# Shaping a minibinder for a Herbaspirillum DUF4259 protein

## The starting design

Our starting design is a helical minibinder of 63 residues, and its target is a DUF4259 domain-containing protein from Herbaspirillum.

Target sequence: MGAWSYEPFGNDDACDWIAQLKESNDLGMLDAVFDVVLSFEGSYLEVTEACEAIAAAEVLARLLGNYGTGDAGPEAVNAWIKRVEVQPPTSLLAKANLALERIGSGPSELKELWAESDDVEAWLASVAELQRRVSGGANNSNYRP

Starting binder: NKKLKKLIKLFKEDKISMKKLLEIFEKILAKSSKGKYYIKVFKKNGKRHPEKYIKIIIKFLEQ

Folding the sequences together gives this model.
């Protein structure tokens, strides 16, 4: 994977997915990427699909107004969120959390790649923190008070 | 479902091309952003994991 950070948008797979997201006007691409991750079940999950799902989960957290303290990433993400401005359904948030759990706990190429680095604990903490932001309830304004 | 299983078999046996398989999927899936994403993912990864991505598409189509 072409990564410069463990943060959700800190890799080439996430950025390529964002370039695609710019052409969509609804939550379908987010739903689809979580379905792909969950389709692996107990099988070996590959890095591209995991990175795309993490990026999609960050977009969901931002739609809720639940921004993290990390890198903001590409301006295209914030522009898309402001343009779409949709309340994510509870079922999609639940699906996102199942996908994140799968990435961090099951047979996962992305987890194995980070395990070879000094940053694996920071990466796992980043994923767990994203799960909390996805679970943290809606913020109707899409900004922090 | 049965027609799609036949497509999977033909694709794995090199009897139908990736291009032809994508044409079939595009006609079915082009009406939604979710379907369009599956087309892009299949185009990118389909030969590497044909059964997995075709199964995802079948499950979506059966909804």
């Amino acid at each position: 994977m072409g990564a410069w950070s463990y943060e959700p948008f800190g890799n080439d797979d996430a950025c390529d997915w964002i370039a695609q997201l710019k052409e969509s006007n609804d939550l379908g691409m987010l739903d689809a990427v979580f379905d792909v991750v969950l389709s692996f079940e107990g099988s070996y999950l590959e890095v591209t699909e995991a990175c795309e799902a993490i990026a999609a989960a960050e977009v969901l957290a931002r739609l809720l107004g639940n921004y993290g303290t990390g890198d903001a990433g590409p301006e295209a993400v914030n522009a898309w969120i402001k343009r779409v401005e949709v309340q994510p359904p509870t079922s999609l948030l639940a699906k996102a959390n199942l996908a994140l759990e799968r990435i961090g706990s099951g047979p996962s190429e992305l987890k194995e790649l980070w395990a070879e680095s000094d940053d694996v604990e920071a990466w796992l903490a980043s994923v767990a923190e994203l799960q909390r932001r996805v679970s943290g309830g809606a913020n109707n304004s899409n900004y922090r008070p | 479902n049965k027609k799609l299983k036949k497509l999977i078999k033909l694709f794995k046996e090199d009897k139908i091309s990736m291009k032809k398989l994508l044409e079939i999927f595009e006609k079915i899936l082009a009406k939604s952003s979710k379907g369009k994403y599956y087309i892009k993912v299949f185009k990118k990864n389909g030969k590497r994991h044909p059964e997995k991505y075709i199964k995802i598409i079948i499950k979506f189509l059966e909804q």

Every structure and binding outcome here is a computer prediction, not a measurement.

The binder lays its third and fourth helices against a largely helical, acidic surface. Binder Tyr37 nestles among target Trp17, Met29, Ala32 and Val33 and hydrogen-bonds to target Glu52. Binder Tyr38, Lys52, Tyr53 and Ile56 cover a strip formed by target Ala32, Val36, Ser39 and Phe40. Around them, binder Lys34, Lys40 and Arg48 form salt bridges.

Each candidate makes replacements in the working design, the best binder so far, and is compared with it.

## Lys44Arg and Ile56Val

Binder Lys44 only grazes target Asp13, Thr48 and Glu52, while Ile56 rests on target Val36 and Ser39. With Lys44Arg and Ile56Val, the modelled complex seems more tightly bound, and both are carried forward.

Arg44 lies against target Thr48 and forms salt bridges with Glu49 and Glu52, whereas Val56 just brushes target Ser39. Arginine's broad charged tip can span two carboxylates, making it the likelier contributor, though neither replacement is tested alone.

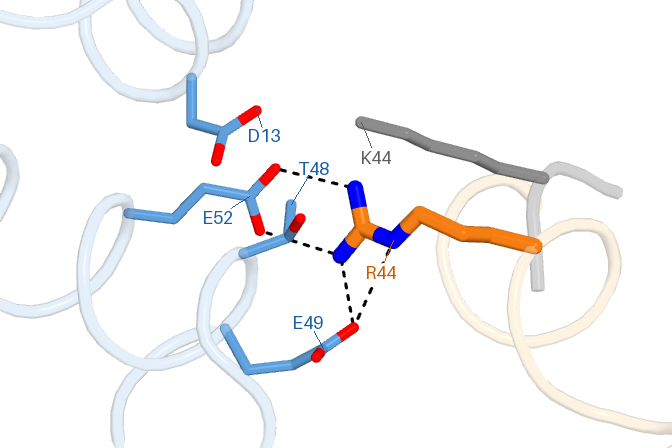
Lys44Arg near target Asp13, Thr48, Glu49 and Glu52, with the old side chain gray, the new one orange and target residues blue. These views use one predicted model apiece and draw its polar contacts as dashes; the text counts only contacts that most of the models share.

## Ile8Leu

Binder Ile8, in the first helix, has no lasting contact with the target. The Ile8Leu form is predicted to perform better than the working design, and takes its place.

Leu8 makes no lasting contact either. Elsewhere, hydrogen bonds appear from binder Asn45 to target Glu46 and from binder Tyr53 to target Glu49, so the effect is presumably indirect.

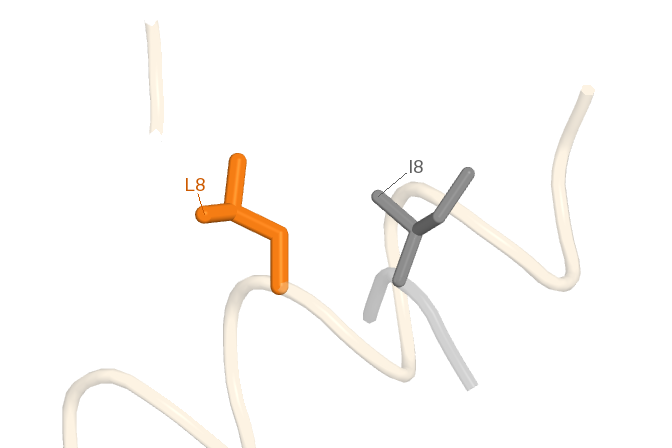
Ile8Leu, with the old binder overlaid on the new pose and no target residue near enough to draw.

## Arg44His and Val56Asn

Binder Arg44 bridges target Glu49 and Glu52, and Val56 lightly touches target Asp35 and Ser39. Swapping in Arg44His and Val56Asn is expected to leave a far weaker binder.

No reliable bound arrangement emerges. Histidine is shorter and mostly uncharged, so it probably cannot keep both salt bridges, though the polar Asn56 may also cost something.

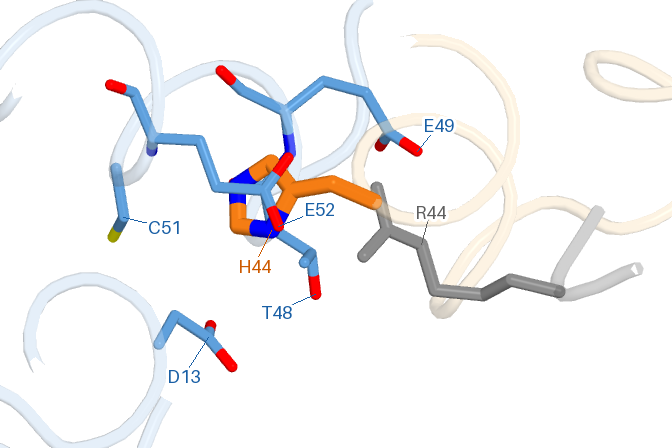
Arg44His, overlaid on the earlier design's pose, near target Thr48, Glu49 and Glu52.

## Tyr38Leu

Binder Tyr38 sits on target Ala32 and Val36 and hydrogen-bonds to Asp35. When Tyr38Leu is introduced, predicted binding is essentially no different, and the working design keeps its tyrosine.

Leu38 only skims target Ala32 and Val36. The ring and its hydrogen bond appear dispensable when another hydrophobic side chain stands in.

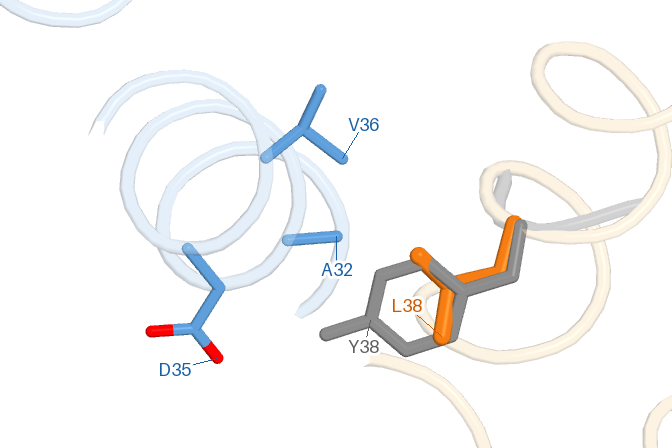
Tyr38Leu beside target Ala32, Asp35 and Val36.

## Ser33Ala and Lys40Ala

Binder Ser33 hydrogen-bonds to target Asp26, and Lys40 now does so to target Gln20. With Ser33Ala and Lys40Ala, the computed complex seems more loosely bound, so both are dropped.

Ala33 meets target Ser24, Ala40 hardly reaches target Gln20, and binder Tyr53 loses its bond to target Glu49. Methyl groups cannot replace these hydrogen bonds, and removing a positive charge may also hurt on an acidic surface.

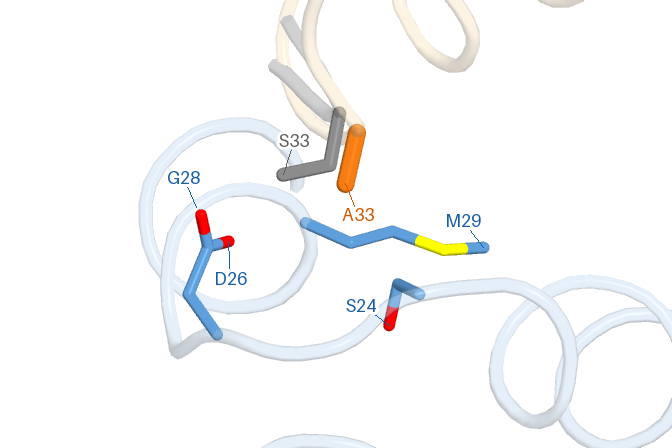
Ser33Ala near target Ser24, Asp26, Gly28 and Met29.

## Ser33His, Tyr37Lys and Arg48Lys

Binder Ser33 bonds to target Asp26, Tyr37 fills the pocket around target Trp17 and Met29, and Arg48 pairs with target Glu46. The form carrying Ser33His, Tyr37Lys and Arg48Lys is predicted to perform far worse than the working design.

It cannot be placed on the target with confidence. A charged lysine in a mostly nonpolar pocket is the leading suspect, although histidine could also crowd position 33.

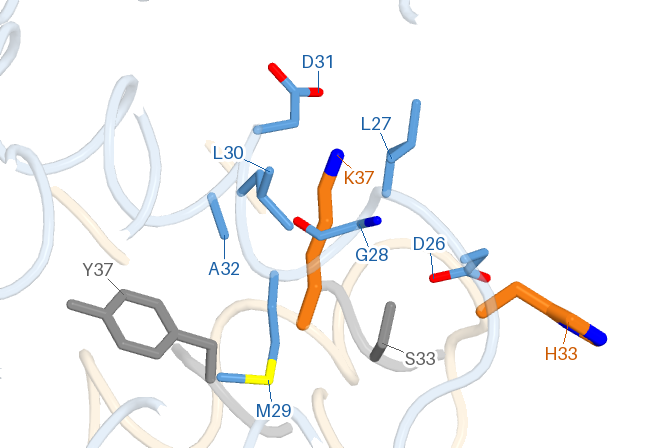
Tyr37Lys and Ser33His, overlaid on the earlier design's pose, with the target stretch from Asp26 to Ala32.

## Arg48Lys

Binder Arg48 forms a salt bridge with target Glu46. Swapping in Arg48Lys alone is expected to leave an about equally good binder, and the working design stands.

Lys48 keeps the bridge, although binder Tyr53 slips off target Phe40. Either positive side chain seems to serve, which points to the other two replacements as the previous candidate's problem.

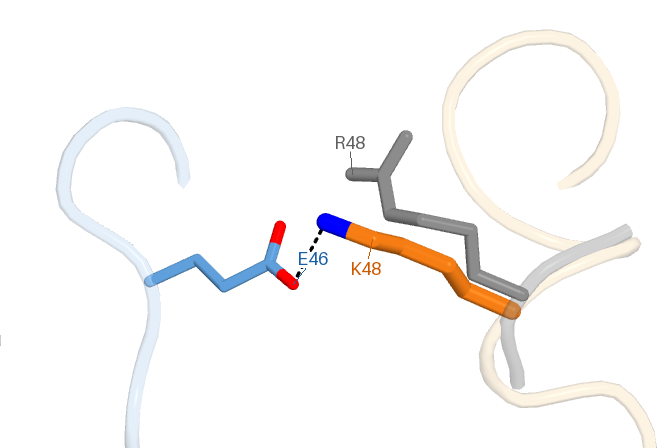
Arg48Lys beside target Glu46.

## Asn45Tyr, His49Lys and Lys52Asn

Binder Asn45 hydrogen-bonds to target Glu46 and Glu49, and His49 to target Glu46. Binder Lys52 lies across target Ser39 and Phe40 and bonds to Ser43. When Asn45Tyr, His49Lys and Lys52Asn are introduced, the predicted complex is weaker, and none is kept.

Tyr45 leans on target Phe40 and Lys49 pairs with target Glu46, but Asn52 loses steady contact. Binder Tyr53 also gives up target Val36, Phe40 and Glu49, losses that plausibly outweigh the gains.

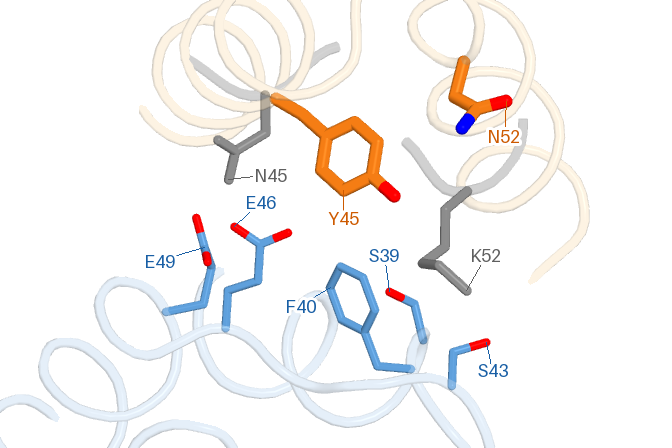
Asn45Tyr and Lys52Asn near target Ser39, Phe40, Ser43, Glu46 and Glu49.

## Lys36Glu and Tyr37Phe

Binder Lys36 grazes target Gln20, while Tyr37 occupies its pocket and hydrogen-bonds to target Glu52. With Lys36Glu and Tyr37Phe, the modelled complex seems far more loosely bound.

No trustworthy pose is found. Phenylalanine lacks the hydroxyl that bonds to target Glu52, and glutamate brings negative charge toward an acidic partner. Either could be responsible.

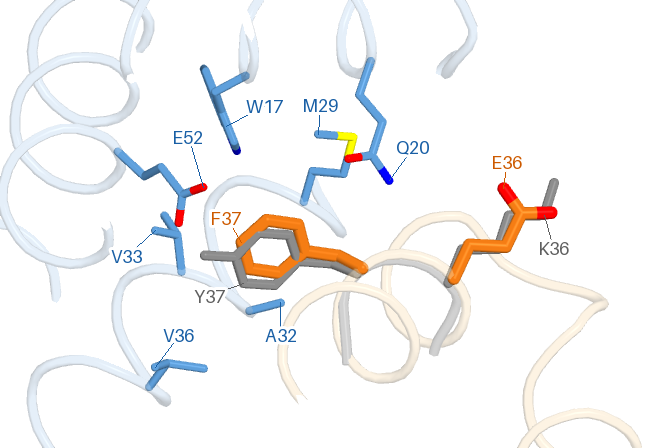
Tyr37Phe and Lys36Glu with target Trp17, Gln20, Met29, Val33 and Glu52.

## Lys34Asn and Arg44Ile

Binder Lys34 rests on target Gly28, Asp31 and Ala32 and forms salt bridges with Asp31 and Asp35. Binder Arg44 pairs with target Glu49 and Glu52. The form with Lys34Asn and Arg44Ile is predicted to perform far worse than the working design.

Its placement is uncertain. Isoleucine offers the target glutamates no charged partner, a likely cause, while the share due to Asn34 is unknown.

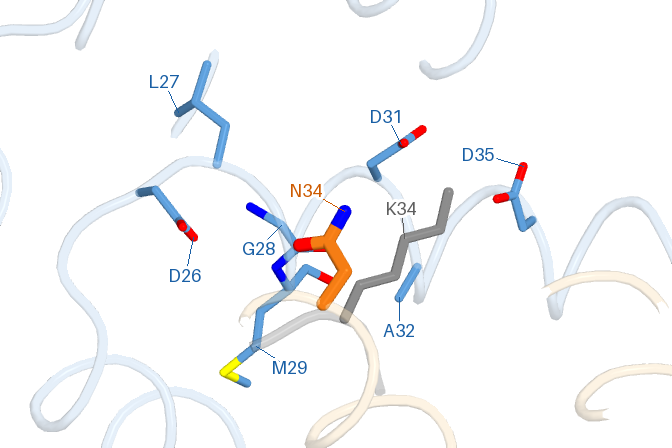
Lys34Asn, overlaid on the earlier design's pose, near target Gly28, Asp31, Ala32 and Asp35.

## Glu62Thr

Binder Glu62, near the end of the fourth helix, has no persistent target contact. Swapping in Glu62Thr is expected to leave a weaker binder, so glutamate stays.

Thr62 is likewise out of contact, yet the two hydrogen bonds that appeared with Ile8Leu vanish. The contacts do not explain how this distant replacement acts.

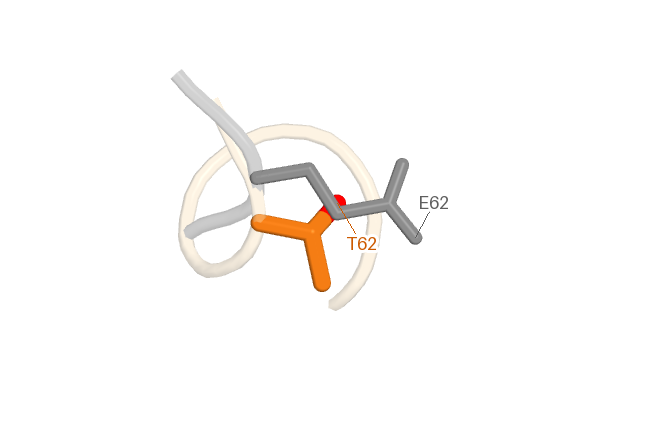
Glu62Thr, with no target residue near enough to draw.

## Tyr37Lys, Lys40Glu and Arg48Asn

Binder Tyr37 fills the pocket by target Trp17, Lys40 bonds to target Gln20, and Arg48 pairs with target Glu46. When Tyr37Lys, Lys40Glu and Arg48Asn are introduced, the predicted complex is far weaker.

No dependable binding mode remains. The pocket loses its ring, one charge is reversed and another removed, and any of these could contribute.

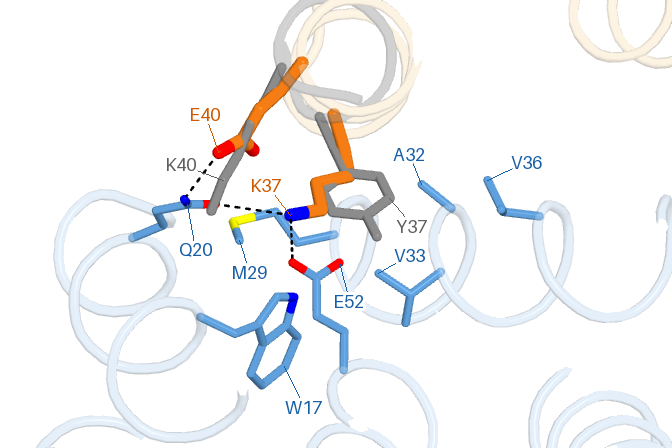
Tyr37Lys and Lys40Glu with target Trp17, Gln20, Met29, Val33 and Glu52.

## Asn45Tyr and His49Arg

Binder Asn45 and His49 both hydrogen-bond to target Glu46, and Asn45 also reaches target Glu49. With Asn45Tyr and His49Arg, the computed complex seems more loosely bound, and the pair is set aside.

Tyr45 contacts and bonds to both glutamates, and Arg49 forms a salt bridge with target Glu46. However, binder Tyr53 again loses target Val36 and Glu49. Both Tyr45 candidates share this loss, suggesting that bulk here displaces a useful neighbor, though both also change position 49.

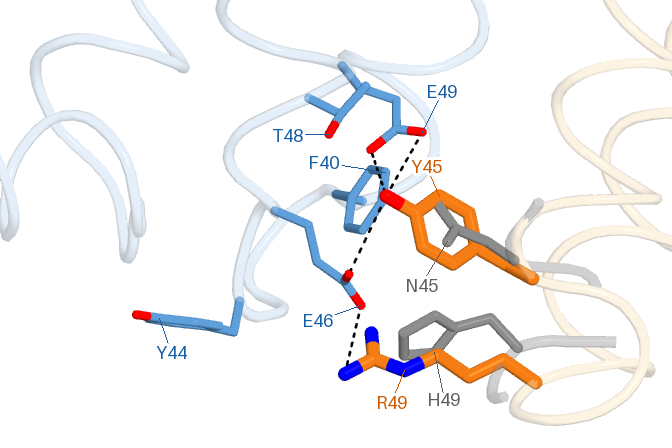
Asn45Tyr and His49Arg near target Phe40, Glu46 and Glu49.

## Arg44Asn and Asn45Asp

Binder Arg44 and Asn45 together engage target Glu46, Thr48, Glu49 and Glu52. The form with Arg44Asn and Asn45Asp is predicted to perform far worse than the working design.

Asn44 makes no lasting contact, and Asp45 puts its negative charge beside target Glu46 and Glu49. Attraction has probably given way to repulsion.

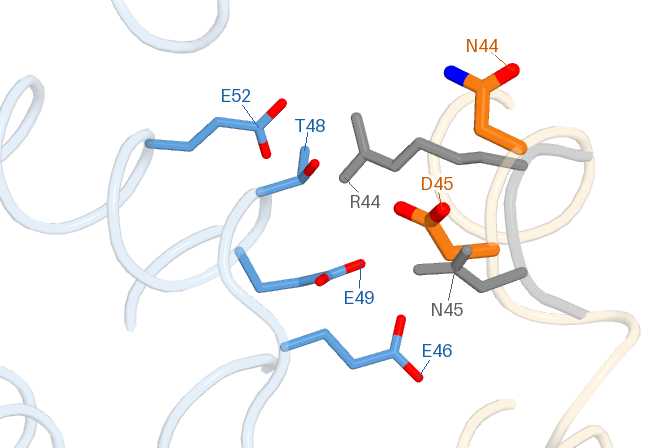
Asn45Asp and Arg44Asn with target Glu46, Thr48, Glu49 and Glu52.

## Lys36Arg, Arg48Lys and Lys52Ile

Binder Lys36 brushes target Gln20, Arg48 pairs with target Glu46, and Lys52 covers target Ser39 and Phe40 while bonding to Ser43. Swapping in Lys36Arg, Arg48Lys and Lys52Ile is expected to leave a stronger binder, and all three join the working design.

Arg36 remains marginal, while Lys48 keeps the salt bridge and also nestles against target Glu46. Ile52 covers target Ser39 and Phe40 without the hydrogen bond. Since Arg48Lys alone changes little, a nonpolar side chain on Phe40 is a plausible, though unproven, explanation.

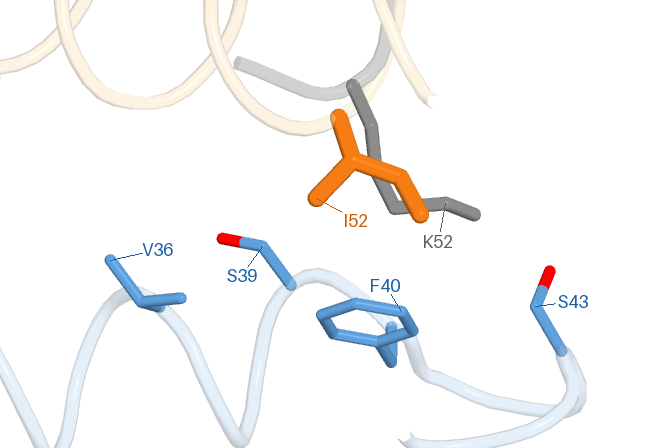
Lys52Ile with target Val36, Ser39, Phe40 and Ser43.

## Tyr37Trp, Arg44Met and Asn45Asp

Binder Tyr37 sits in its pocket, Arg44 bridges target Glu49 and Glu52, and Asn45 bonds to target Glu49. When Tyr37Trp, Arg44Met and Asn45Asp are introduced, the predicted complex is far weaker.

There is no convincing pose to inspect. Tryptophan may be too large, methionine cannot form salt bridges, and aspartate would face like charges.

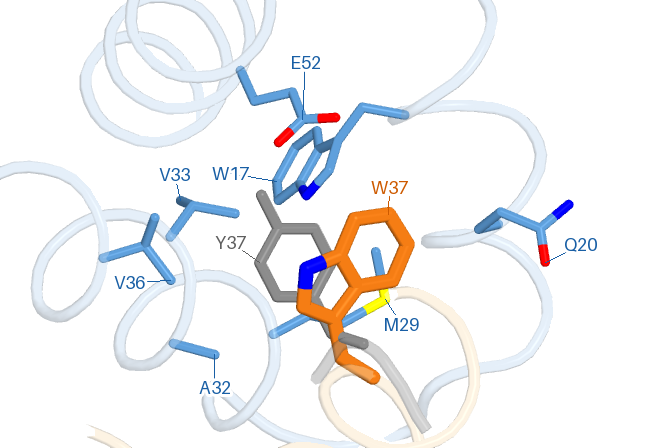
Tyr37Trp among target Trp17, Met29, Ala32, Val33 and Glu52.

## Tyr38Asn and Ile52Gln

Binder Tyr38 covers target Ala32 and Val36, and Ile52 covers target Ser39 and Phe40. With Tyr38Asn and Ile52Gln, the modelled complex seems far more loosely bound.

The binder finds no well-defined position. Both replacements put polar amides against a largely nonpolar strip, which probably suits the longer hydrocarbon portions of the earlier side chains better.

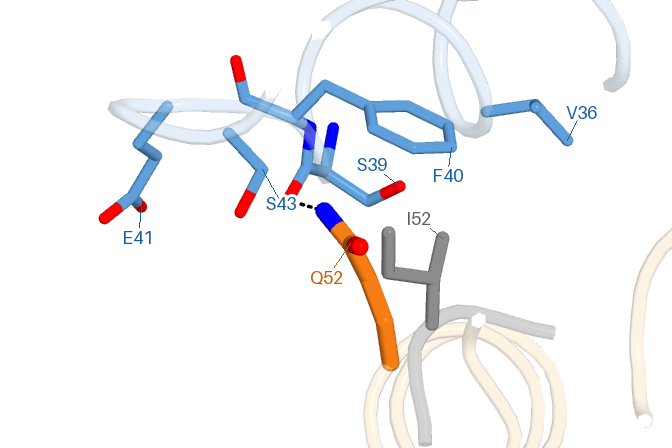
Ile52Gln near target Val36, Ser39, Phe40 and Ser43.

## Lys34Ala and Tyr38Leu

Binder Lys34 touches target Gly28 and Ala32 and pairs with Asp31 and Asp35, while Tyr38 rests on target Ala32 and Val36. The form with Lys34Ala and Tyr38Leu is predicted to perform better than the working design, and both are kept.

Ala34 sits against target Gly28, and Leu38 against target Ala32. Binder Lys59 takes over the salt bridge to target Asp35, and binder Ser33 trades its bond to target Asp26 for contact with Ser24. Smaller side chains may let the helices settle more comfortably. Tyr38Leu alone is neutral in an earlier background, so the gain may come from Ala34 or from the combination.

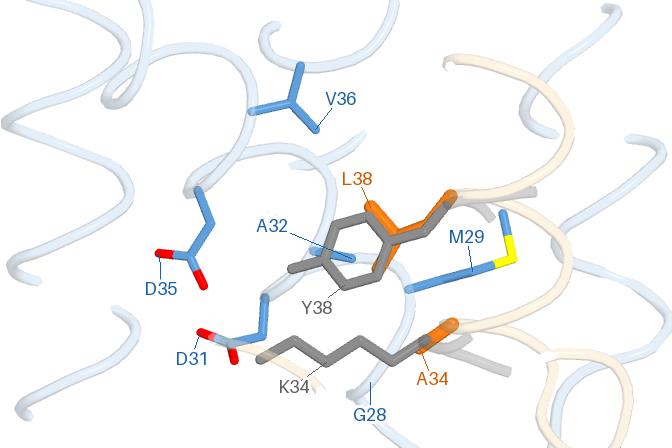
Lys34Ala and Tyr38Leu with target Gly28, Asp31, Ala32, Asp35 and Val36.

## The resulting design

This last working design is the best overall. It carries Ile8Leu, Lys34Ala, Lys36Arg, Tyr38Leu, Lys44Arg, Arg48Lys, Lys52Ile and Ile56Val, and is predicted to bind far better than the start, with a confidently modelled interface.

Final binder: NKKLKKLLKLFKEDKISMKKLLEIFEKILAKSSAGRYLIKVFKRNGKKHPEIYIKVIIKFLEQ

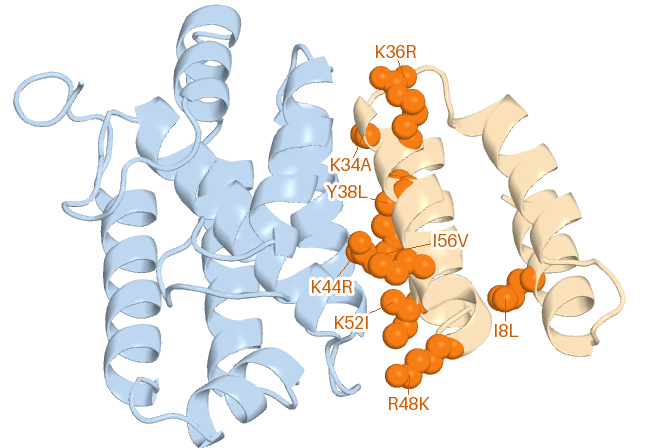
The whole final complex, with the target pale blue, the binder pale orange and the side chains that differ from the start as orange spheres.

## What this target wants from a binder

The predictions favor tyrosine at binder position 37, with its ring among target Trp17, Met29, Ala32 and Val33 and its hydroxyl on Glu52. They also favor arginine at 44, bridging target Glu49 and Glu52. Every candidate that replaces either is predicted to bind far worse, although each carries other changes too.

Along the target strip from Ala32 to Phe40, the favored binder residues are hydrophobic: leucine or tyrosine at 38, isoleucine at 52 and valine at 56. Binder Tyr53 lies here too, bonding to target Glu49. At the acidic edges, the models favor lysine or arginine at 48 and His49 for target Glu46, and a compact, neutral Asn45 for target Glu49. Binder Lys40 serves target Gln20, and position 34 can be as small as alanine when binder Lys59 pairs with target Asp35.

The predictions discourage new negative charges facing the target, polar amides on the nonpolar strip, and bulk at 45 that may unseat Tyr53. They also suggest checking positions away from the interface, since replacements at binder positions 8 and 62 both shift predicted binding.